Nanobody variants against a BrnT family toxin

The target is a BrnT family toxin with the sequence: MTLNFEWDDEKAASNLTKHHVAFEDAMLVFYDPHRLDRYDGREDYGEDRFLTIALVGTVELAVAYTVRDDTIRLISARKAERHERHDYWKNR

The starting nanobody, numbered sequentially along its chain, is: EVQLVESGGRLVRTGGSLRLSCAASGSVSSINAIGWFRQAPGKEREVVALIFGGDGSTWHADFVKGRFTISRDNAKNTVYLQMNSLKPEDTAVYYCAAISLSTARRYWGQGTQVTVSS

In silico complex, binder last:
């Protein structure tokens, strides 16, 4: 199954510098059937923001996103924190 | 595709209670989040409460905390919103909504009107 992804290139570059996670790798979290999703707040333009915690290869990632127009928009991506990893493996 | 049908909206007095229901059908296994939004006249639609499919965690907006409770009956593919201590500002059309990440789609019901009289 192929999903459509988009992102702001400047945010992707900043995210790679800050968190060492490329958005091209982060988008793979959406193919993890065991991912956990949470509400993360509203974006500046009133869009609802969500967070997914998922495994890519051997690394647990936390990826913030929105959903619009049949497309998943990536906002940020980082390694999951200890409590987020605990939640992921507890429900697997 | 996912179909959502809301029910339960009606006129109630301030301080009253009401339970909304949302029956989901179609590709229900693809739903990653399901819950309730509302839209009052002249305002933007806003999220009220959500249930997430992975571990069943729930989220409620601060303006309804302690008054509204979202719940789910998986056997019936039905989500409920228990609304207590209703206020006139809760008057709105309440929409059931679902998010599928497998299709990157948001699905909406037709809405059910809740009116809270003074």

All structures and changes in binding described here come from a model's prediction and assessment of each variant's interface, not from measurement.

Design 1 makes F52Y+R105E in the starting nanobody, which is the first template. The binder's Phe52, in CDR2, rests against target Asp37, Arg38, Tyr39 and Phe50, and its Arg105, in CDR3, forms a salt bridge with target Asp70. By the model, this variant is far less likely to bind. It has no reliable placement on the target, so new contacts cannot be read. Repulsion between Glu105 and target Asp70 is plausible, as is a poor fit for the added hydroxyl.

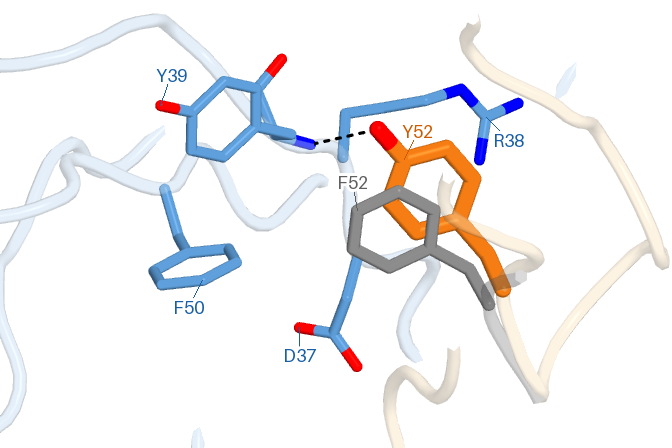
F52Y beside target Asp37, Arg38, Tyr39 and Phe50, with the old side chain in gray, the new one in orange and target residues in blue. Throughout, dashed lines are the polar contacts of just the one model drawn; the text follows the consensus of the predictions, so the two can differ.

Design 2 puts L101Y+R106I into CDR3. Leu101 lies against target Phe30, Arg35 and Tyr65, while Arg106 pairs with target Asp48 and hydrogen bonds to the backbone of target Val67. The pair is computed to be unfavorable. Tyr101 reaches target Asp37 and hydrogen bonds to Tyr65 but leaves Phe30, and Ile106 retains only packing against target Val67. The lost nonpolar contact, the lost polar links or both may be responsible.

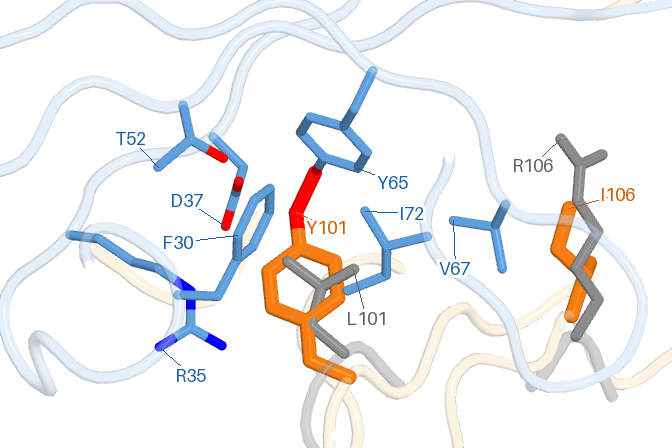
L101Y+R106I with target Phe30, Arg35, Asp37, Tyr65 and Val67.

Design 3 is N32D+G53S. Asn32, in CDR1, hydrogen bonds to target Arg35, and Gly53, in CDR2, makes no consistent contact. The substitutions are expected to help, and this design becomes the template. Asp32 forms a salt bridge with target Arg35, while Ser53 still has no steady partner. The charge pair may outweigh both the nearby negative charge of target Asp37 and the loss of the bridge from Arg106 to target Asp48, though the serine could also contribute.

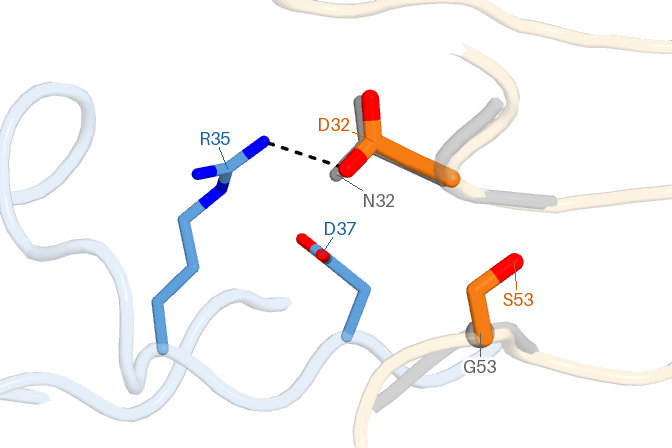
N32D+G53S with target Arg35 and Asp37.

Design 4, F52S+W59S, replaces two CDR2 aromatics. Phe52 covers target Asp37 through Tyr39 and Phe50, and Trp59 leans on that same Tyr39. The result is computed to be strongly unfavorable, and the model cannot settle on a bound arrangement. Two serines probably offer too little surface to cover this target strand.

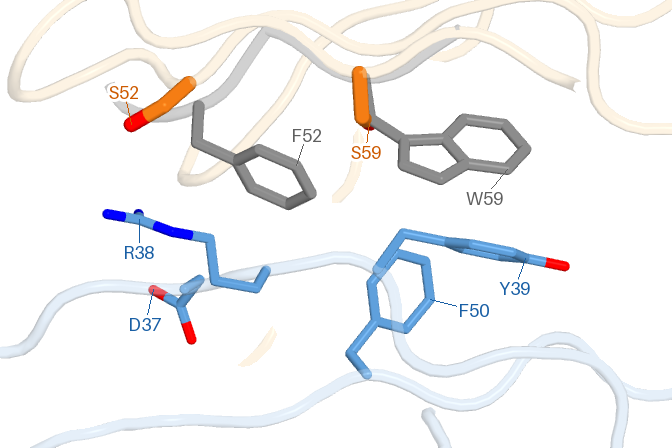
F52S+W59S laid onto the template's pose, with target Asp37, Arg38, Tyr39 and Phe50.

In design 5, W59I+S102E, the binder's Trp59 contact with target Tyr39 is altered along with Ser102, a CDR3 residue that only grazes target Met1 and Leu3. This is expected to hurt considerably. Ile59 still meets target Tyr39, Glu102 brushes target Leu3, and Leu101 gains target Ile72. These contacts do not explain so large a drop, although isoleucine may be a poor stand-in for a broad ring.

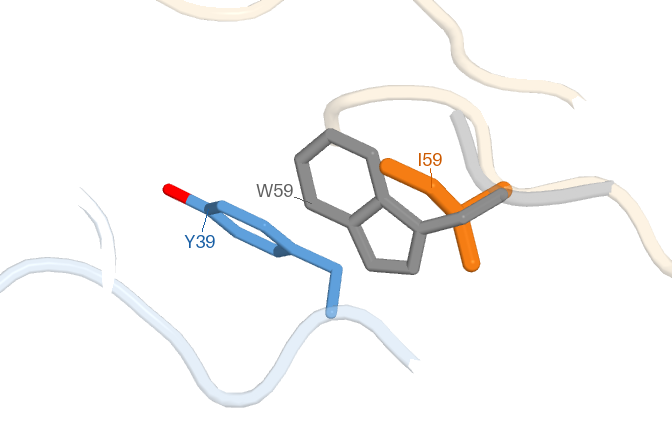
W59I next to target Tyr39.

Design 6 carries W59V+A104Q. Trp59 adjoins target Tyr39, and Ala104, in CDR3, sits against target Asp70 and Thr71, with a hydrogen bond between its backbone and that of Asp70. The model rates the variant much less likely to bind and gives it no dependable pose. Valine may cover too little of the tyrosine, and glutamine may crowd a spot where the two backbones run close together.

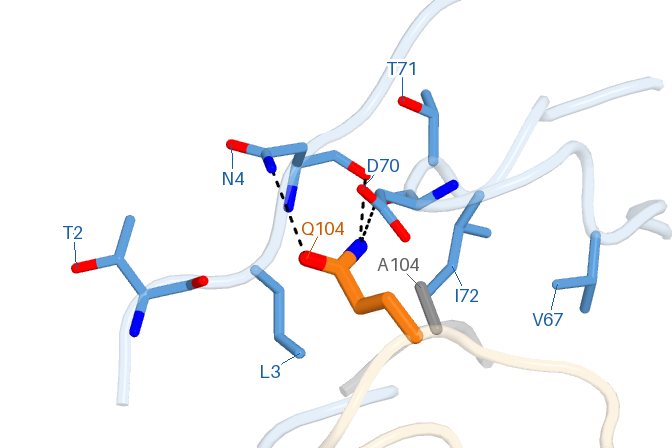
A104Q among target Leu3, Val67, Asp70, Thr71 and Ile72.

Design 7 makes L50D+D55L in CDR2. In the template, Leu50 touches target Tyr39 and Phe50, while Asp55 forms a salt bridge with target Arg38 and contacts Leu36 and Asn91. The combination is computed to be highly unfavorable. No trustworthy complex emerges, but placing a charge against aromatic rings and removing a charge pair could each be costly.

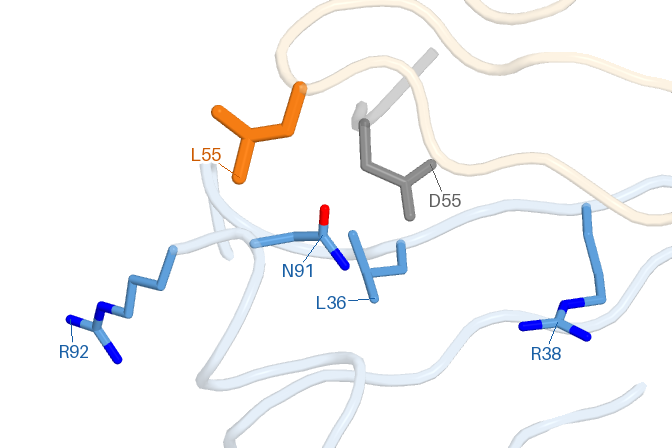
D55L with target Leu36, Arg38, Asn91 and Arg92.

Design 8, D55G+S102F, changes the aspartate paired with target Arg38 and the serine that skims target Met1 and Leu3. It is expected to hurt badly, and the nanobody's placement becomes uncertain. Glycine cannot supply the salt bridge, and the bulky phenylalanine may fit poorly near the target's N terminus.

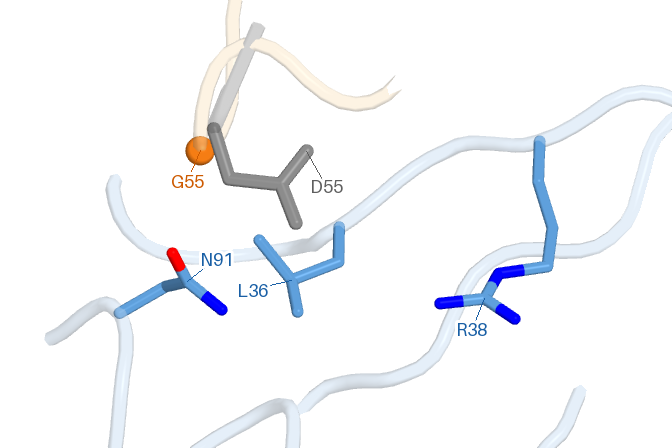
D55G with target Leu36, Arg38 and Asn91.

Design 9 introduces two tyrosines, W59Y+L101Y, where Trp59 meets target Tyr39 and Leu101 meets target Phe30, Arg35 and Tyr65. By the model, binding is far less likely. Tyr59 keeps its partner, and Arg106 regains its bridge to target Asp48, but Tyr101 lies against target Asp37 and Tyr65, away from Phe30 and Arg35. As in design 2, tyrosine seems unable to sit where leucine does, and the smaller ring at 59 may add to the cost.

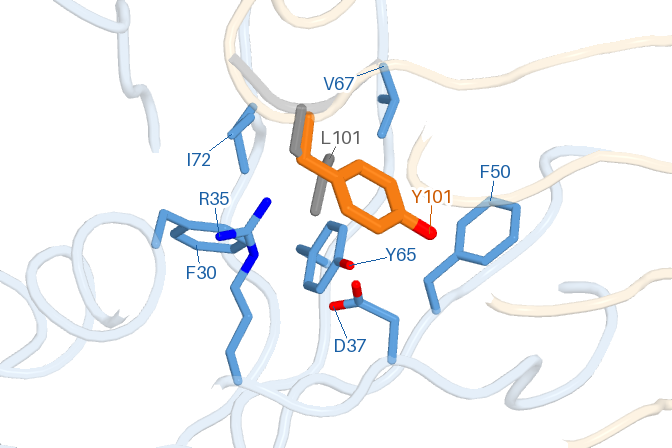
L101Y among target Phe30, Arg35, Asp37, Phe50 and Tyr65.

Design 10 is W59Y+R105I. Trp59 rests on target Tyr39, and in this template Arg105 has only a glancing contact with target Val67. The pair is computed to be unfavorable. Both new residues keep those contacts, so the cause is unclear. The drop is smaller than in design 9, which shares W59Y, suggesting that L101Y costs more than R105I.

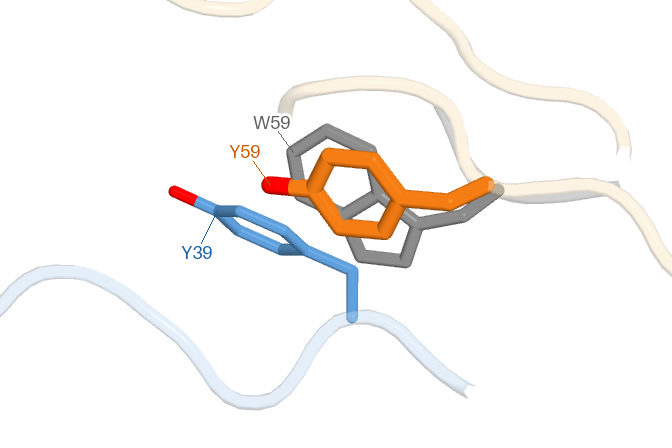
W59Y next to target Tyr39.

Design 11, D55N+S102D, alters Asp55, the partner of target Arg38, and Ser102, at the fringe near target Met1 and Leu3. The change is expected to hurt. Asn55 stays against target Leu36 and Asn91 without the salt bridge, and hydrogen bonds from the Gly54 backbone to target Asn91 and from Ser57 to target Arg38 disappear. Asp102 hardly reaches target Leu3. Although Leu101 gains target Ile72 and Arg106 bridges to target Asp48, the weakened CDR2 network probably counts for more.

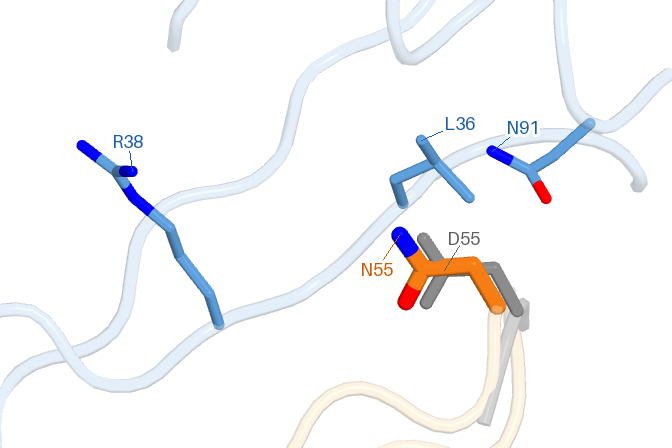
D55N with target Leu36, Arg38 and Asn91.

Design 12 makes T103V+R106K in CDR3. Thr103 lightly touches target Met1, Leu3 and Asp70, and Arg106 only grazes target Val67 in this template. The variant is more likely to bind, by the model, and becomes the new template. Lys106 packs against target Val67 and hydrogen bonds to its backbone, Arg105 settles against target Asp70, and Val103 remains peripheral. The contacts point to a better-seated lysine, though neither substitution is tested alone.

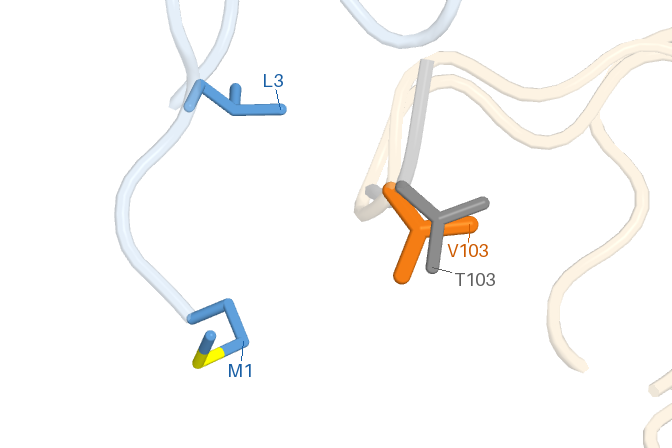
T103V near target Met1 and Leu3.

Design 13 is I99V+K106R. Ile99, in CDR3, presses on target Phe50, and Lys106 holds the backbone of target Val67. Together the substitutions are computed to be very unfavorable. Val99 scarcely reaches target Phe50 and Val67, and Arg106 touches target Val67 without the hydrogen bond. Both changes are chemically conservative, so side-chain length appears to matter at one or both sites.

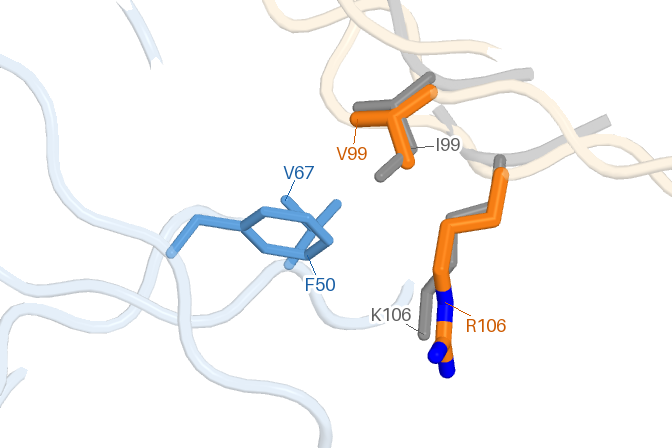
I99V+K106R with target Phe50 and Val67.

Design 14, D32E+D55I, replaces the binder aspartates that pair with target Arg35 and Arg38, respectively. It is expected to hurt greatly. Glu32 keeps its salt bridge, and framework Phe37 gains a contact with target Asp48, but Ile55 touches only target Asn91. The hydrogen bonds from the binder's Gly54 and Ser57 vanish as in design 11, which suggests that Asp55 organizes its neighbors.

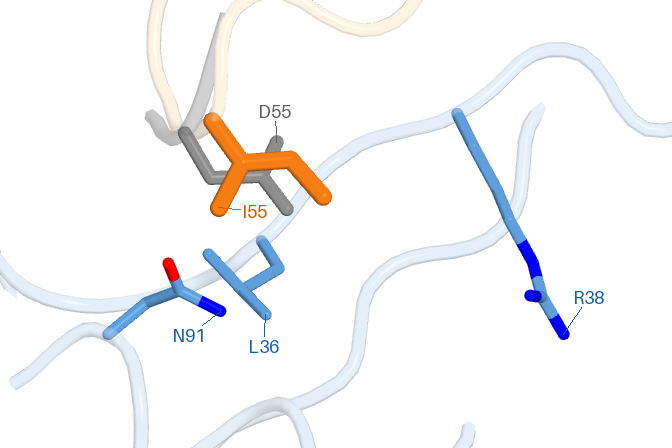
D55I with target Leu36, Arg38 and Asn91.

Design 15 varies the same two partners of target Arg35 and Arg38 with D32Y+D55I. The model finds it much less likely to bind and cannot place it with confidence. Neither new side chain can balance an arginine's charge, which may be why the pose is lost here yet survives with Glu32.

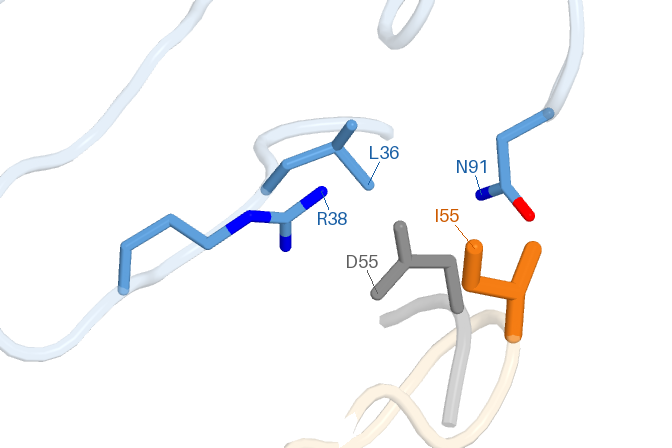
D55I laid onto the template's pose, with target Leu36, Arg38 and Asn91.

Design 16 combines S57L+L101Q. Ser57, in CDR2, hydrogen bonds to target Arg38, and Leu101 nestles among target Phe30, Arg35 and Tyr65. The outcome is computed to be strongly unfavorable. Leu57 merely rests against the arginine, while Gln101 keeps the leucine's neighbors and adds hydrogen bonds to target Arg35, Asp37, Thr52 and Tyr65. Those bonds may not repay the cost of stripping water from an amide, or the lost serine bond may dominate.

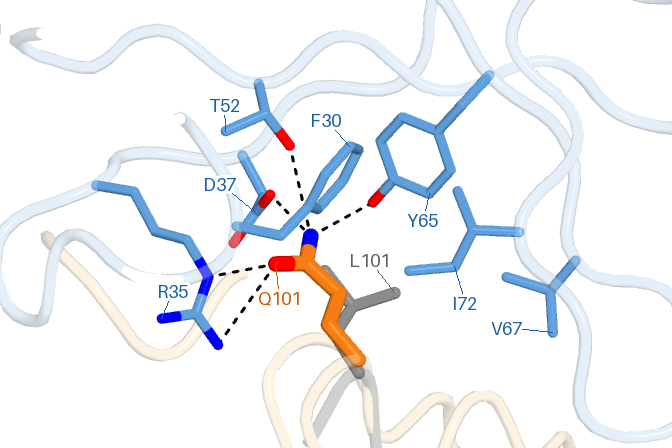
L101Q among target Phe30, Arg35, Asp37, Thr52 and Tyr65.

Design 17, W59D+L101N, puts polar residues where Trp59 contacts target Tyr39 and Leu101 contacts target Phe30, Arg35 and Tyr65. By the model, it is far less likely to bind. Asp59 remains beside target Tyr39, and framework Phe37 picks up target Asp48. Asn101 hydrogen bonds to target Asp37 and Tyr65 but loses Phe30 and Arg35. Reduced nonpolar packing is a likely cause.

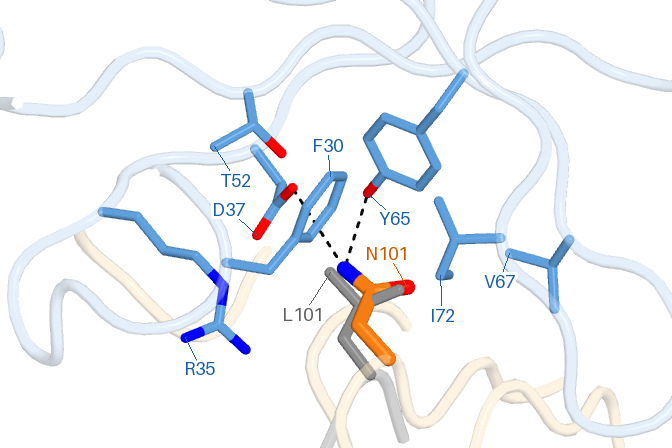
L101N among target Phe30, Arg35, Asp37 and Tyr65.

Design 18 is F52Y+K106W. Phe52 spans target Asp37, Arg38, Tyr39 and Phe50, and Lys106 bonds to the backbone of target Val67. The pair is expected to hurt severely. Tyr52 trades packing with target Tyr39 and Phe50 for a hydrogen bond to the Tyr39 backbone. Trp106 lies on target Phe50 and Val67 without the lysine's bond, Ile99 shifts from target Phe50 to Val67, and Arg105 stops packing against target Asp70. The larger side chains seem to disturb the fit around target Phe50.

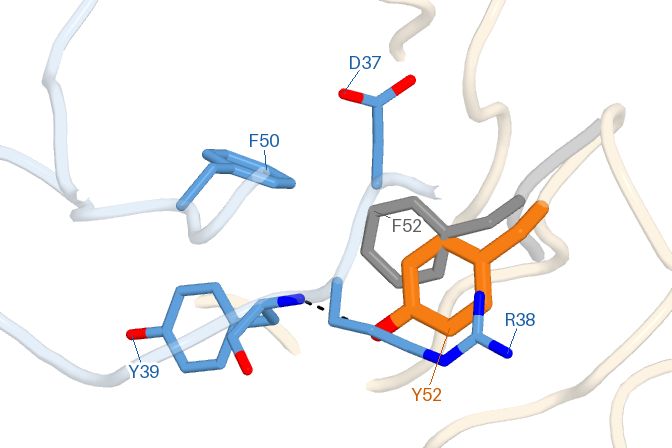
F52Y with target Asp37, Arg38, Tyr39 and Phe50.

Design 19 makes A33I+V103T. Ala33, in CDR1, has no lasting contact with the target, and Val103 just brushes target Leu3 and Asp70. The change is computed to be favorable and is kept. Ile33 reaches target Asp37 and Phe50, while Thr103 stays marginal and Ala104 loses its backbone hydrogen bond to target Asp70. Filling space beside target Phe50 is the likelier source of the gain, although the two substitutions are not separated.

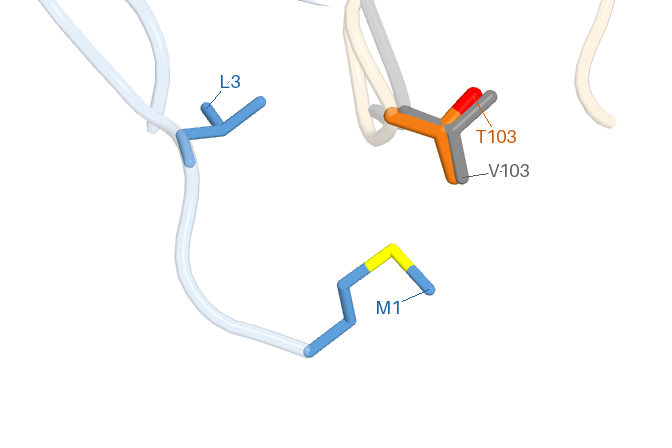
V103T near target Met1 and Leu3.

Design 19 is the best overall and, by the model, is far more likely to bind than the starting nanobody. It carries N32D+A33I+G53S+R106K, and its interface is predicted with confidence.

Its sequence is: EVQLVESGGRLVRTGGSLRLSCAASGSVSSIDIIGWFRQAPGKEREVVALIFSGDGSTWHADFVKGRFTISRDNAKNTVYLQMNSLKPEDTAVYYCAAISLSTARKYWGQGTQVTVSS

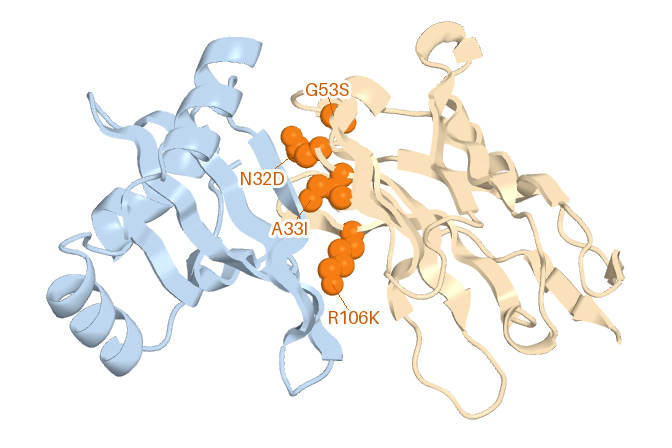
The whole final complex, with the target in pale blue, the binder in pale orange and the side chains that differ from the start as orange spheres.

The predictions favor a binder that covers target Tyr39 and Phe50 with closely fitted nonpolar side chains: phenylalanine at 52, tryptophan at 59, leucine at 50 and isoleucine at 33 and 99, supported by framework Val47. They also favor leucine at 101, against target Phe30, Arg35 and Tyr65. Around this packing, the preferred design pairs Asp32 with target Arg35 and Asp55 with target Arg38, to which Ser57 adds a hydrogen bond. In CDR3 it keeps a small Ala104, an Arg105 bridging to target Asp70 and a Lys106 reaching the backbone of target Val67. Framework Glu44 and Arg45 engage target Arg42 but are never varied.

The predictions disfavor designs that replace the aromatics at binder positions 52 and 59, remove the charge at 55, put a charge at 50, shorten 99 or make 101 polar or aromatic, even when new hydrogen bonds appear. Because every design changes two residues together, these preferences are inferences, best supported at 55, 59 and 101, where several different pairings agree.